Substitutions in a nanobody designed against an RNA-binding protein

The starting design was a nanobody with this sequence: EVQLVESGGGLVQPGRSLTLSCAASGFSISNYILGWYRQAPGKQRELVAAIVGSYRQYADSVKGRFTISRDNAKNSIYLQMNSLRPEDTALYYCAADGLFTQDEYWGQGTQVTVSS

It sat against the strands and loops of an RNA-binding protein, possibly a single domain of it: MDDKIEKVRVDKWLWWTRFYKTRSLSAKMISSGVVRLNSRRVRKPSAEITIDDVLTLRHGKVVRVIKVLSLEEGRKSYDKAKKMYEDIEQIK

Backbone model:
């Protein structure tokens, strides 16, 4: 088996899953330090994520903790986007 | 003034247990991601365990052996380390990372040495 794991950029994924309205906003939010990958802040929008990674991010007035379930490419409808992650925790 | 102060480290034999404590002052831990990190000589600092809300995350190398916990009333974070191995030898740091702020606080570390 190949030693490579499928990965995607976090800025794309957050845009694909509708956490942020545009890819540009996704990158800006990551650069501002409000997104965490596996409990550590990520400031590079090019940082990569894979299945089962956990993201902690600010979304509106709350902080959401989510687990990555799918890396399927492309900006999804709300209903399809919800299937790409698991909501673990929401903190106000 | 903000402080995180670790304690509970020491020299122990393989297979034994230790409990690390981290006392926080100058802020309330309740709105923070709390974590334990470790750094062995010549190695990069790595996440050992983190807790956010009720969710707990562990490095693969410590799953089933280490447990992170917190006590908001005592403003303290804990790491229970069971079945210790020589490869767990490292300087262990407590960290707090604000959920709604840019605050990032670190302790000075407590040494854990596992050797026979």
């Amino acid at each position: 088996m190949d030693d490579k794991i499928e990965k995607v950029r976090v800025d794309k994924w957050l845009w694909w899953t509708r956490f942020y309205k545009t890819r540009s906003l996704s990158a800006k939010m990551i650069s501002s330090g409000v997104v965490r990958l596996n409990s550590r802040r990520v400031r590079k929008p090019s940082a990569e994520i894979t299945i089962d990674d956990v993201l902690t991010l600010r979304h509106g007035k709350v902080v959401r903790v989510i687990k990555v379930l799918s890396l399927e490419e492309g900006r999804k409808s709300y209903d399809k986007a919800k299937k790409m992650y698991e909501d673990i925790e929401q903190i106000k | 003034e903000v402080q995180l102060v670790e304690s509970g480290g020491g020299l122990v034999q393989p297979g034994r247990s230790l409990t690390l404590s981290c006392a926080a002052s100058g802020f309330s831990i309740s709105n923070y991601i709390l974590g334990w990190y470790r750094q062995a000589p010549g190695k990069q600092r790595e996440l050992v365990a983190a807790i956010v809300g009720s969710y707990r995350q562990y490095a693969d190398s410590v799953k089933g052996r280490f447990t992170i916990s917190r006590d908001n009333a005592k403003n303290s974070i804990y790491l229970q380390m069971n079945s210790l191995r020589p490869e767990d030898t490292a300087l262990y740091y407590c960290a707090a990372d604000g959920l709604f702020t840019q605050d990032e606080y670190w302790g000075q570390g407590t040494q854990v040495t596992v050797s026979s």

Every structure and effect described here came from a structure prediction model and its assessment of the interface, not from measurement. Numbering is sequential along each chain and follows no antibody scheme.

In the nanobody's CDR2, V52 and Y55 covered a hydrophobic patch formed by target V54, V65 and I88. In CDR3, L99 and F100 lay around target V63 and I91, while D97 formed salt bridges with target R36 and R41. This was the first working design, and each mutant was built on and compared with the working design of the moment.

The first mutant, Q102L, replaced a CDR3 glutamine that hydrogen-bonded to target R43 and the backbone of target S32. Computed binding stayed about level. The leucine rested on target G33 instead, apparently an even exchange of polar for nonpolar contact, and it was not kept.

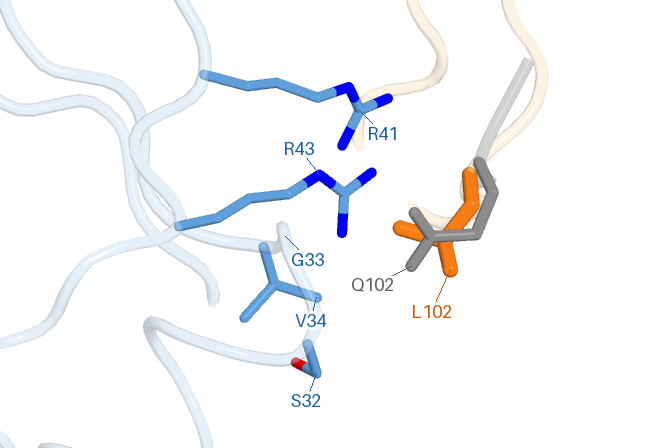
Q102L near target S32, G33 and R43, with the old side chain gray, the new one orange and target residues blue. The close-ups each come from a single predicted structure, whose polar contacts are dashed; the text follows the consensus of the predictions, so the two can differ.

Y55T+L99F altered the tyrosine lying on target V54, V65 and I88 and the leucine against target V63 and I91. By the model, this mutant was about as likely to bind, and it was set aside. T55 gave up target V54 but hydrogen-bonded to E89, and F99 added contact with target T56. Binder F100 lost its hold on target V62 and I91, so gains and losses may have cancelled.

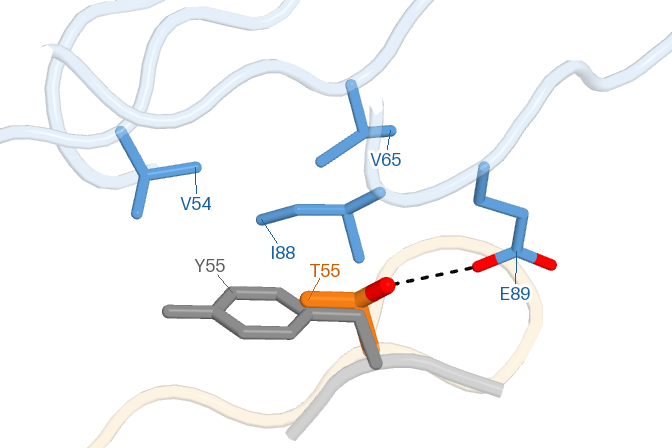
Y55T with target V54, V65, I88 and E89.

V52I+Q102D enlarged the valine touching target V65 and put an acid in place of the glutamine bonded to target S32 and R43. The pair made no appreciable difference to predicted binding and was not adopted. I52 still met target V65, and D102 formed a salt bridge with target R41, which perhaps only made up for the glutamine's bonds.

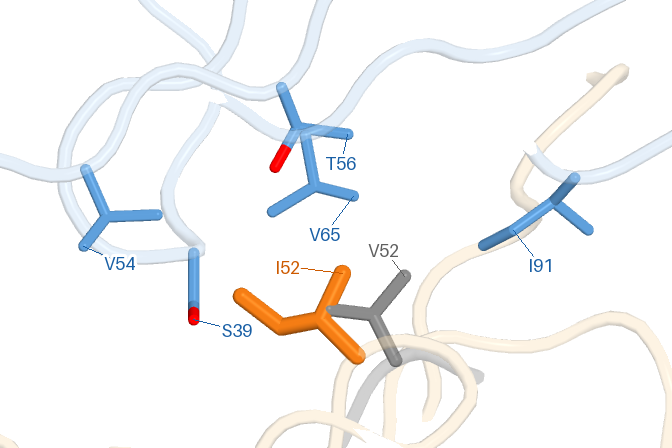
V52I with target V54, T56 and V65.

In CDR2, A50E replaced an alanine that only grazed target S39. The mutant was a poorer predicted binder, even though E50 made a salt bridge with target R36 and a hydrogen bond to S39. Binder G98 lost its backbone bond to target R36, and binder Q57 no longer leaned on target N38. Fitting in the longer side chain probably disturbed its neighbours.

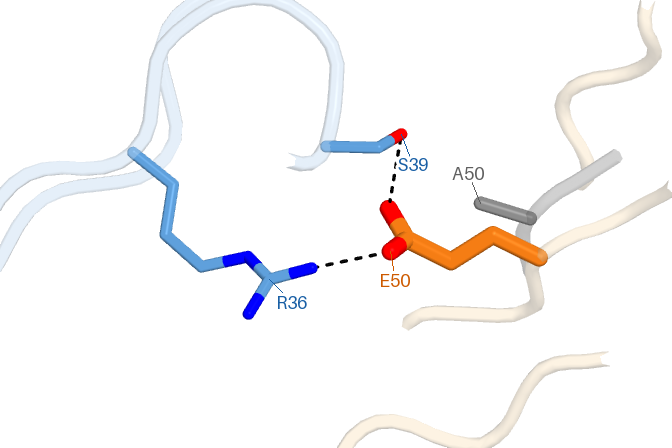
A50E with target R36 and S39.

Q102M exchanged the glutamine bonded to target S32 and R43 for methionine. Expected binding was essentially unchanged, and the glutamine stayed. Methionine lay along target G33 and R41, suggesting again that nonpolar contact could stand in for those hydrogen bonds.

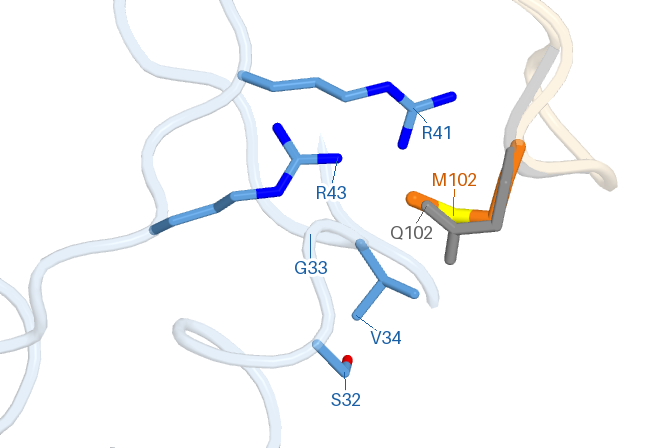
Q102M with target S32, G33, R41 and R43.

D97Q removed the CDR3 charge that paired with target R36 and R41. Computed binding went down. Glutamine hydrogen-bonded to target R36 and the S39 backbone, but the salt bridges were gone, as was the bond from binder G98 to target R41. Neutral hydrogen bonds seemed a poor replacement for a carboxylate between arginines.

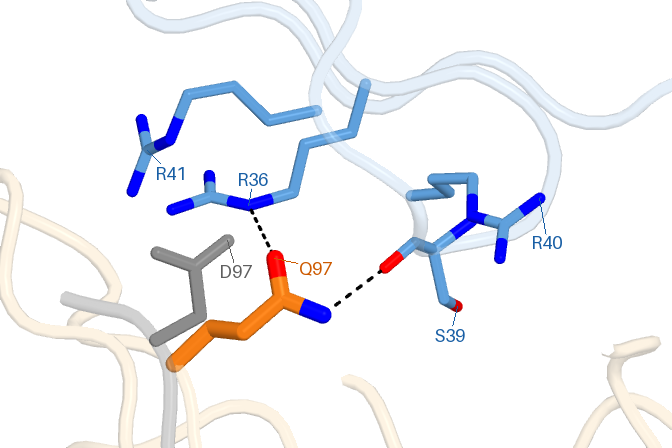
D97Q with target R36, S39 and R41.

F100V shrank the CDR3 residue whose ring lay against target V62, V63, I91 and K92. This mutant was expected to be a far weaker binder. Valine only brushed target R58 and V63, most likely because it was too short to cover the surface the ring had buried.

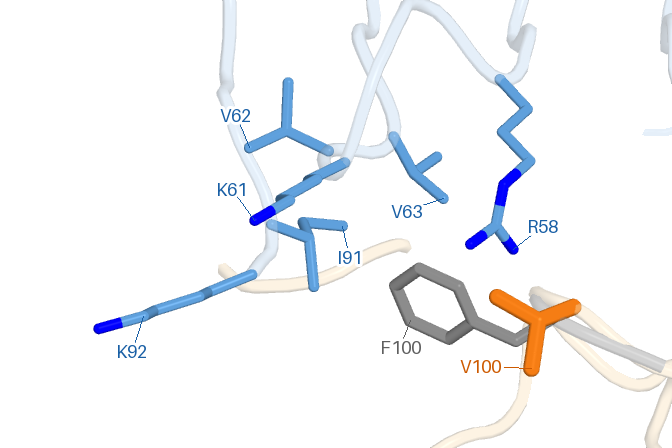
F100V with target V62, V63, I91 and K92.

G53N+E104F changed a CDR2 glycine in faint contact with target E89 and I91, and a CDR3 glutamate with no lasting target partner. The result was a better predicted binder and became the working design. N53 settled against target E89 and I91 and hydrogen-bonded to E89, while F104 just reached target R41. Elsewhere, binder L47 met target R40, and backbone bonding to target R41 passed from binder G98 and T101 to Q102, which let go of target R43. Filling the space beside the glycine may have helped, but neither substitution was tested alone.

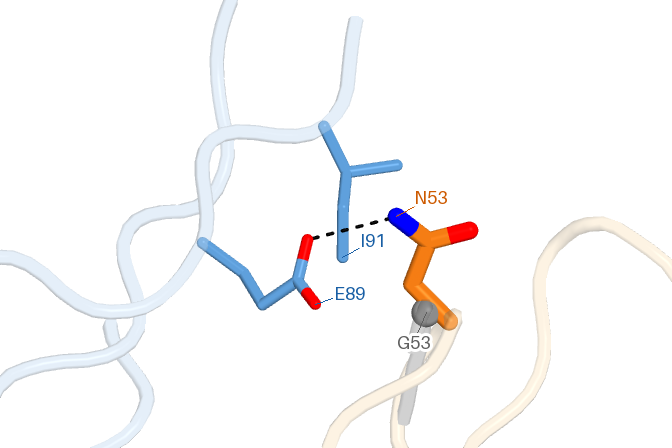
G53N with target E89 and I91.

Y32F took the hydroxyl off a CDR1 tyrosine that had no persistent contact with the target. Computed binding held steady, and the tyrosine was retained. Phenylalanine also stayed clear of the target, which probably explains the indifference.

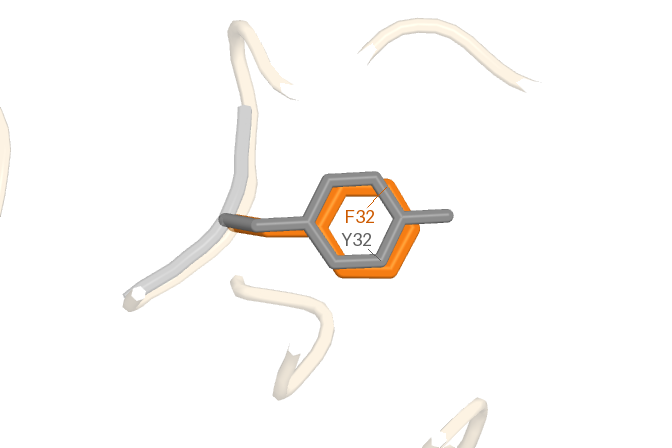
Y32F, with no target residue close enough to be drawn.

T101S trimmed a CDR3 threonine that lightly touched target R36 and R41. It was predicted neither to stabilize nor to destabilize the complex, and was not carried forward. Serine made the same glancing contacts, so the methyl group appeared to matter little.

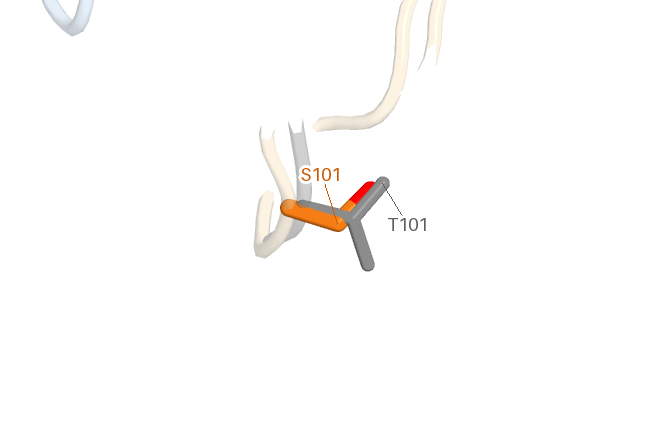
T101S, with no target residue near enough to appear.

N53S shortened the asparagine that bonded to target E89 and rested on E89 and I91. The mutant was an equally good predicted binder, and N53 remained. Serine kept the packing without the hydrogen bond, implying that this bond was dispensable.

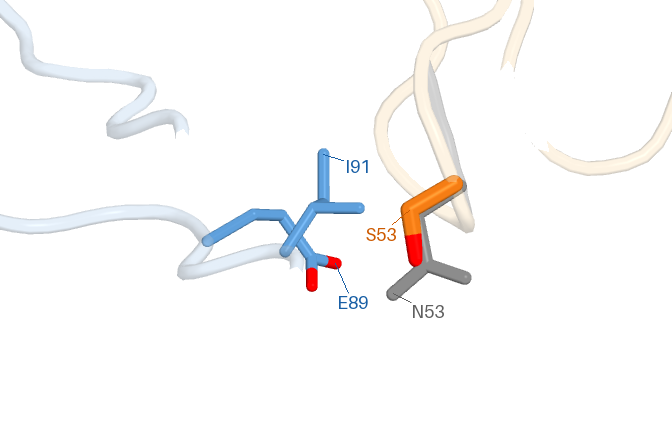
N53S with target E89 and I91.

Q102N shortened the glutamine, which now held target R41 through both backbone and side chain. The modelled likelihood of binding hardly moved, so the working design stood. Asparagine made the same bonds, and the amide's exact reach seemed unimportant.

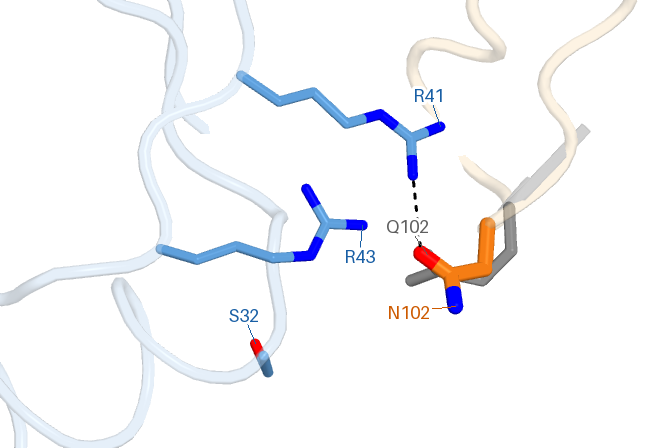
Q102N with target S32, R41 and R43.

Y55R put arginine in place of the tyrosine on target V54 and I88. The substitution was predicted to destabilize the complex. Arginine reached the same residues, but binder V52 lost contact with target V65. A flexible, charged side chain probably suited this hydrophobic patch less than tyrosine, or the neutral threonine tolerated alongside L99F.

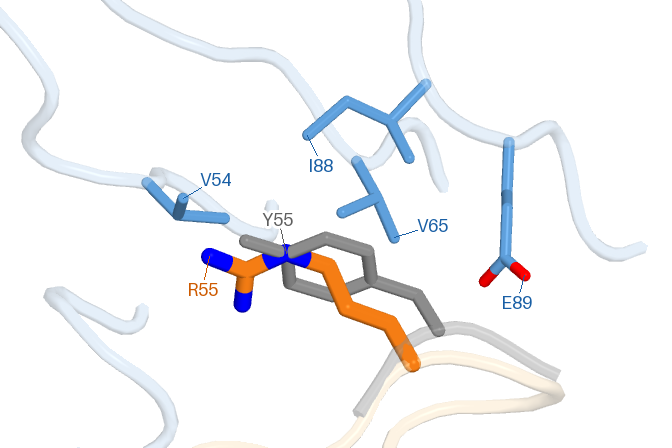
Y55R with target V54, V65, I88 and E89.

Q102L was then made in the current working design, where the glutamine bonded to target R41. Computed binding went up, and this mutant became the working design. Leucine kept the backbone bond to target R41 and nestled against V34, while binder F100 traded packing on target R58 for a backbone hydrogen bond to it. In the starting design, the same substitution had met target G33 and brought no gain. G53N+E104F had plausibly repositioned the loop so that leucine could reach the more hydrophobic valine.

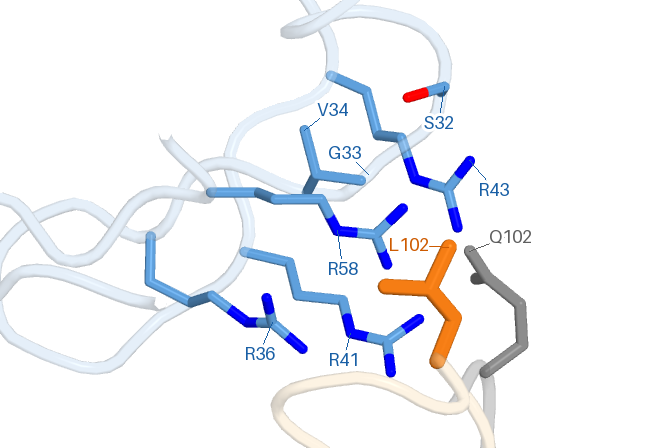
Q102L with target G33, V34, R41 and R58.

D97W placed tryptophan where aspartate bridged target R36 and R41. By the model, the mutant was far less likely to bind. The ring lay against target R36, but the salt bridges vanished and binder L102 came away from target V34 and R41. Bulk added to the loss of charge may explain why the fall was larger than with D97Q.

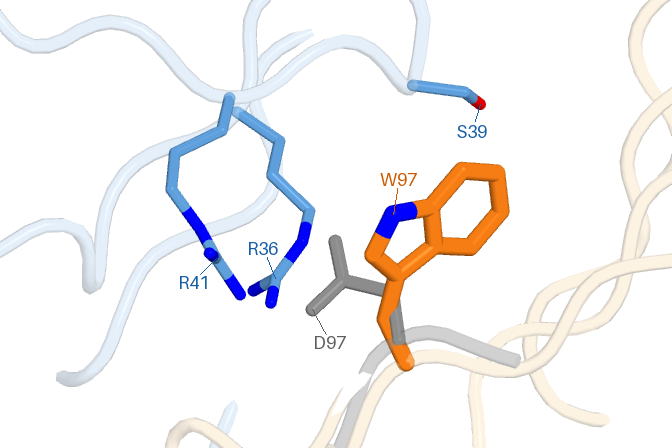
D97W with target R36, S39 and R41.

N53D+F100R replaced the asparagine on target E89 and I91 and the phenylalanine spanning target V62, V63, I91 and K92. Computed binding dropped steeply. D53 brought a negative charge close to target E89. R100 lay on target R58 and V63 and bonded to the I91 and K92 backbone, but lost the rest of the ring's packing. Both repulsion and lost hydrophobic contact could have contributed, and their shares could not be separated.

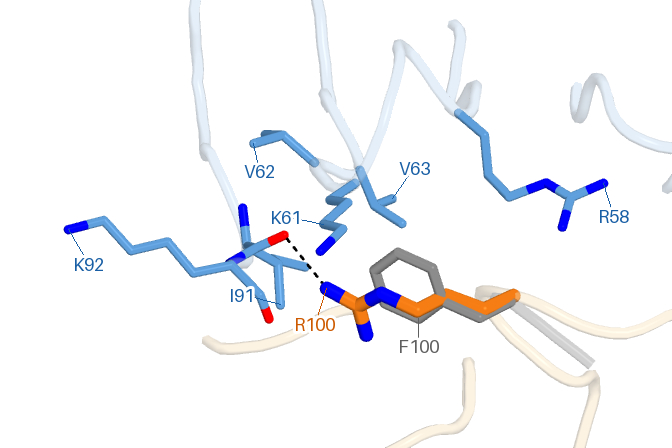
F100R with target R58, V62, V63, I91 and K92.

I33L moved the branch point of a CDR1 side chain that touched target R36 and T56. The mutant was expected to be a stronger binder and became the working design. Leucine rested on target S39 instead, and binder L99 lost contact with target I91. These contacts did not explain the gain.

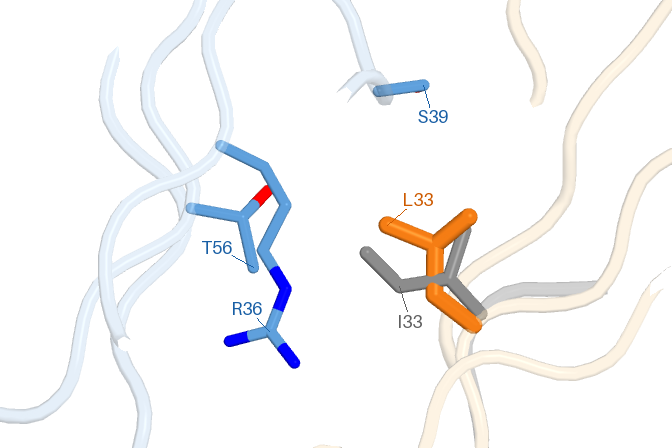
I33L with target R36, S39 and T56.

The best design overall carried I33L+G53N+Q102L+E104F. It was a far better predicted binder than the starting design, with a confidently modelled interface, and had this sequence: EVQLVESGGGLVQPGRSLTLSCAASGFSISNYLLGWYRQAPGKQRELVAAIVNSYRQYADSVKGRFTISRDNAKNSIYLQMNSLRPEDTALYYCAADGLFTLDFYWGQGTQVTVSS

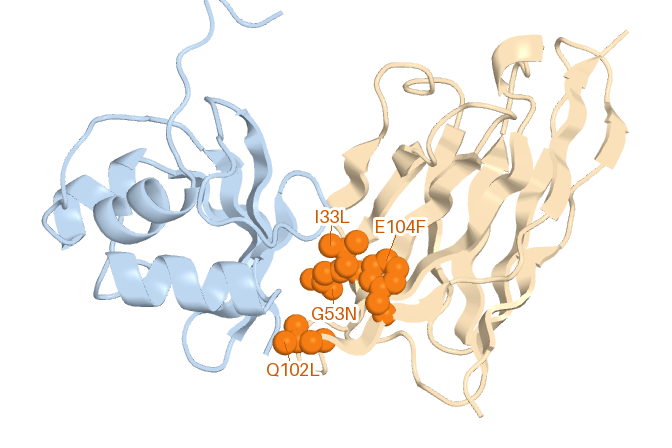
The final complex, with the target pale blue, the binder pale orange and side chains that differ from the start as orange spheres.

The predictions favored a binder that met the target's arginines with an acid and covered its hydrophobic strands. Binder D97, paired with target R36 and R41, and binder F100, spread over target V62, V63, I91 and K92, most clearly carried the interface. The first called for a negative charge and the second for a large nonpolar ring. Binder V52 and Y55 supported them on target V54, V65 and I88, where uncharged side chains were preferred.

Around that core, the model favored leucine at binder position 33, and at 102 when it could reach target V34. Asparagine and serine served equally at binder position 53, with F104 present in both cases, while positions 32 and 101 tolerated conservative changes. The predictions argued against a neutral or bulky residue at binder position 97, a small one at 100, arginine at 55, the N53D+F100R pair, and glutamate at 50, where a new salt bridge came with the loss of existing contacts.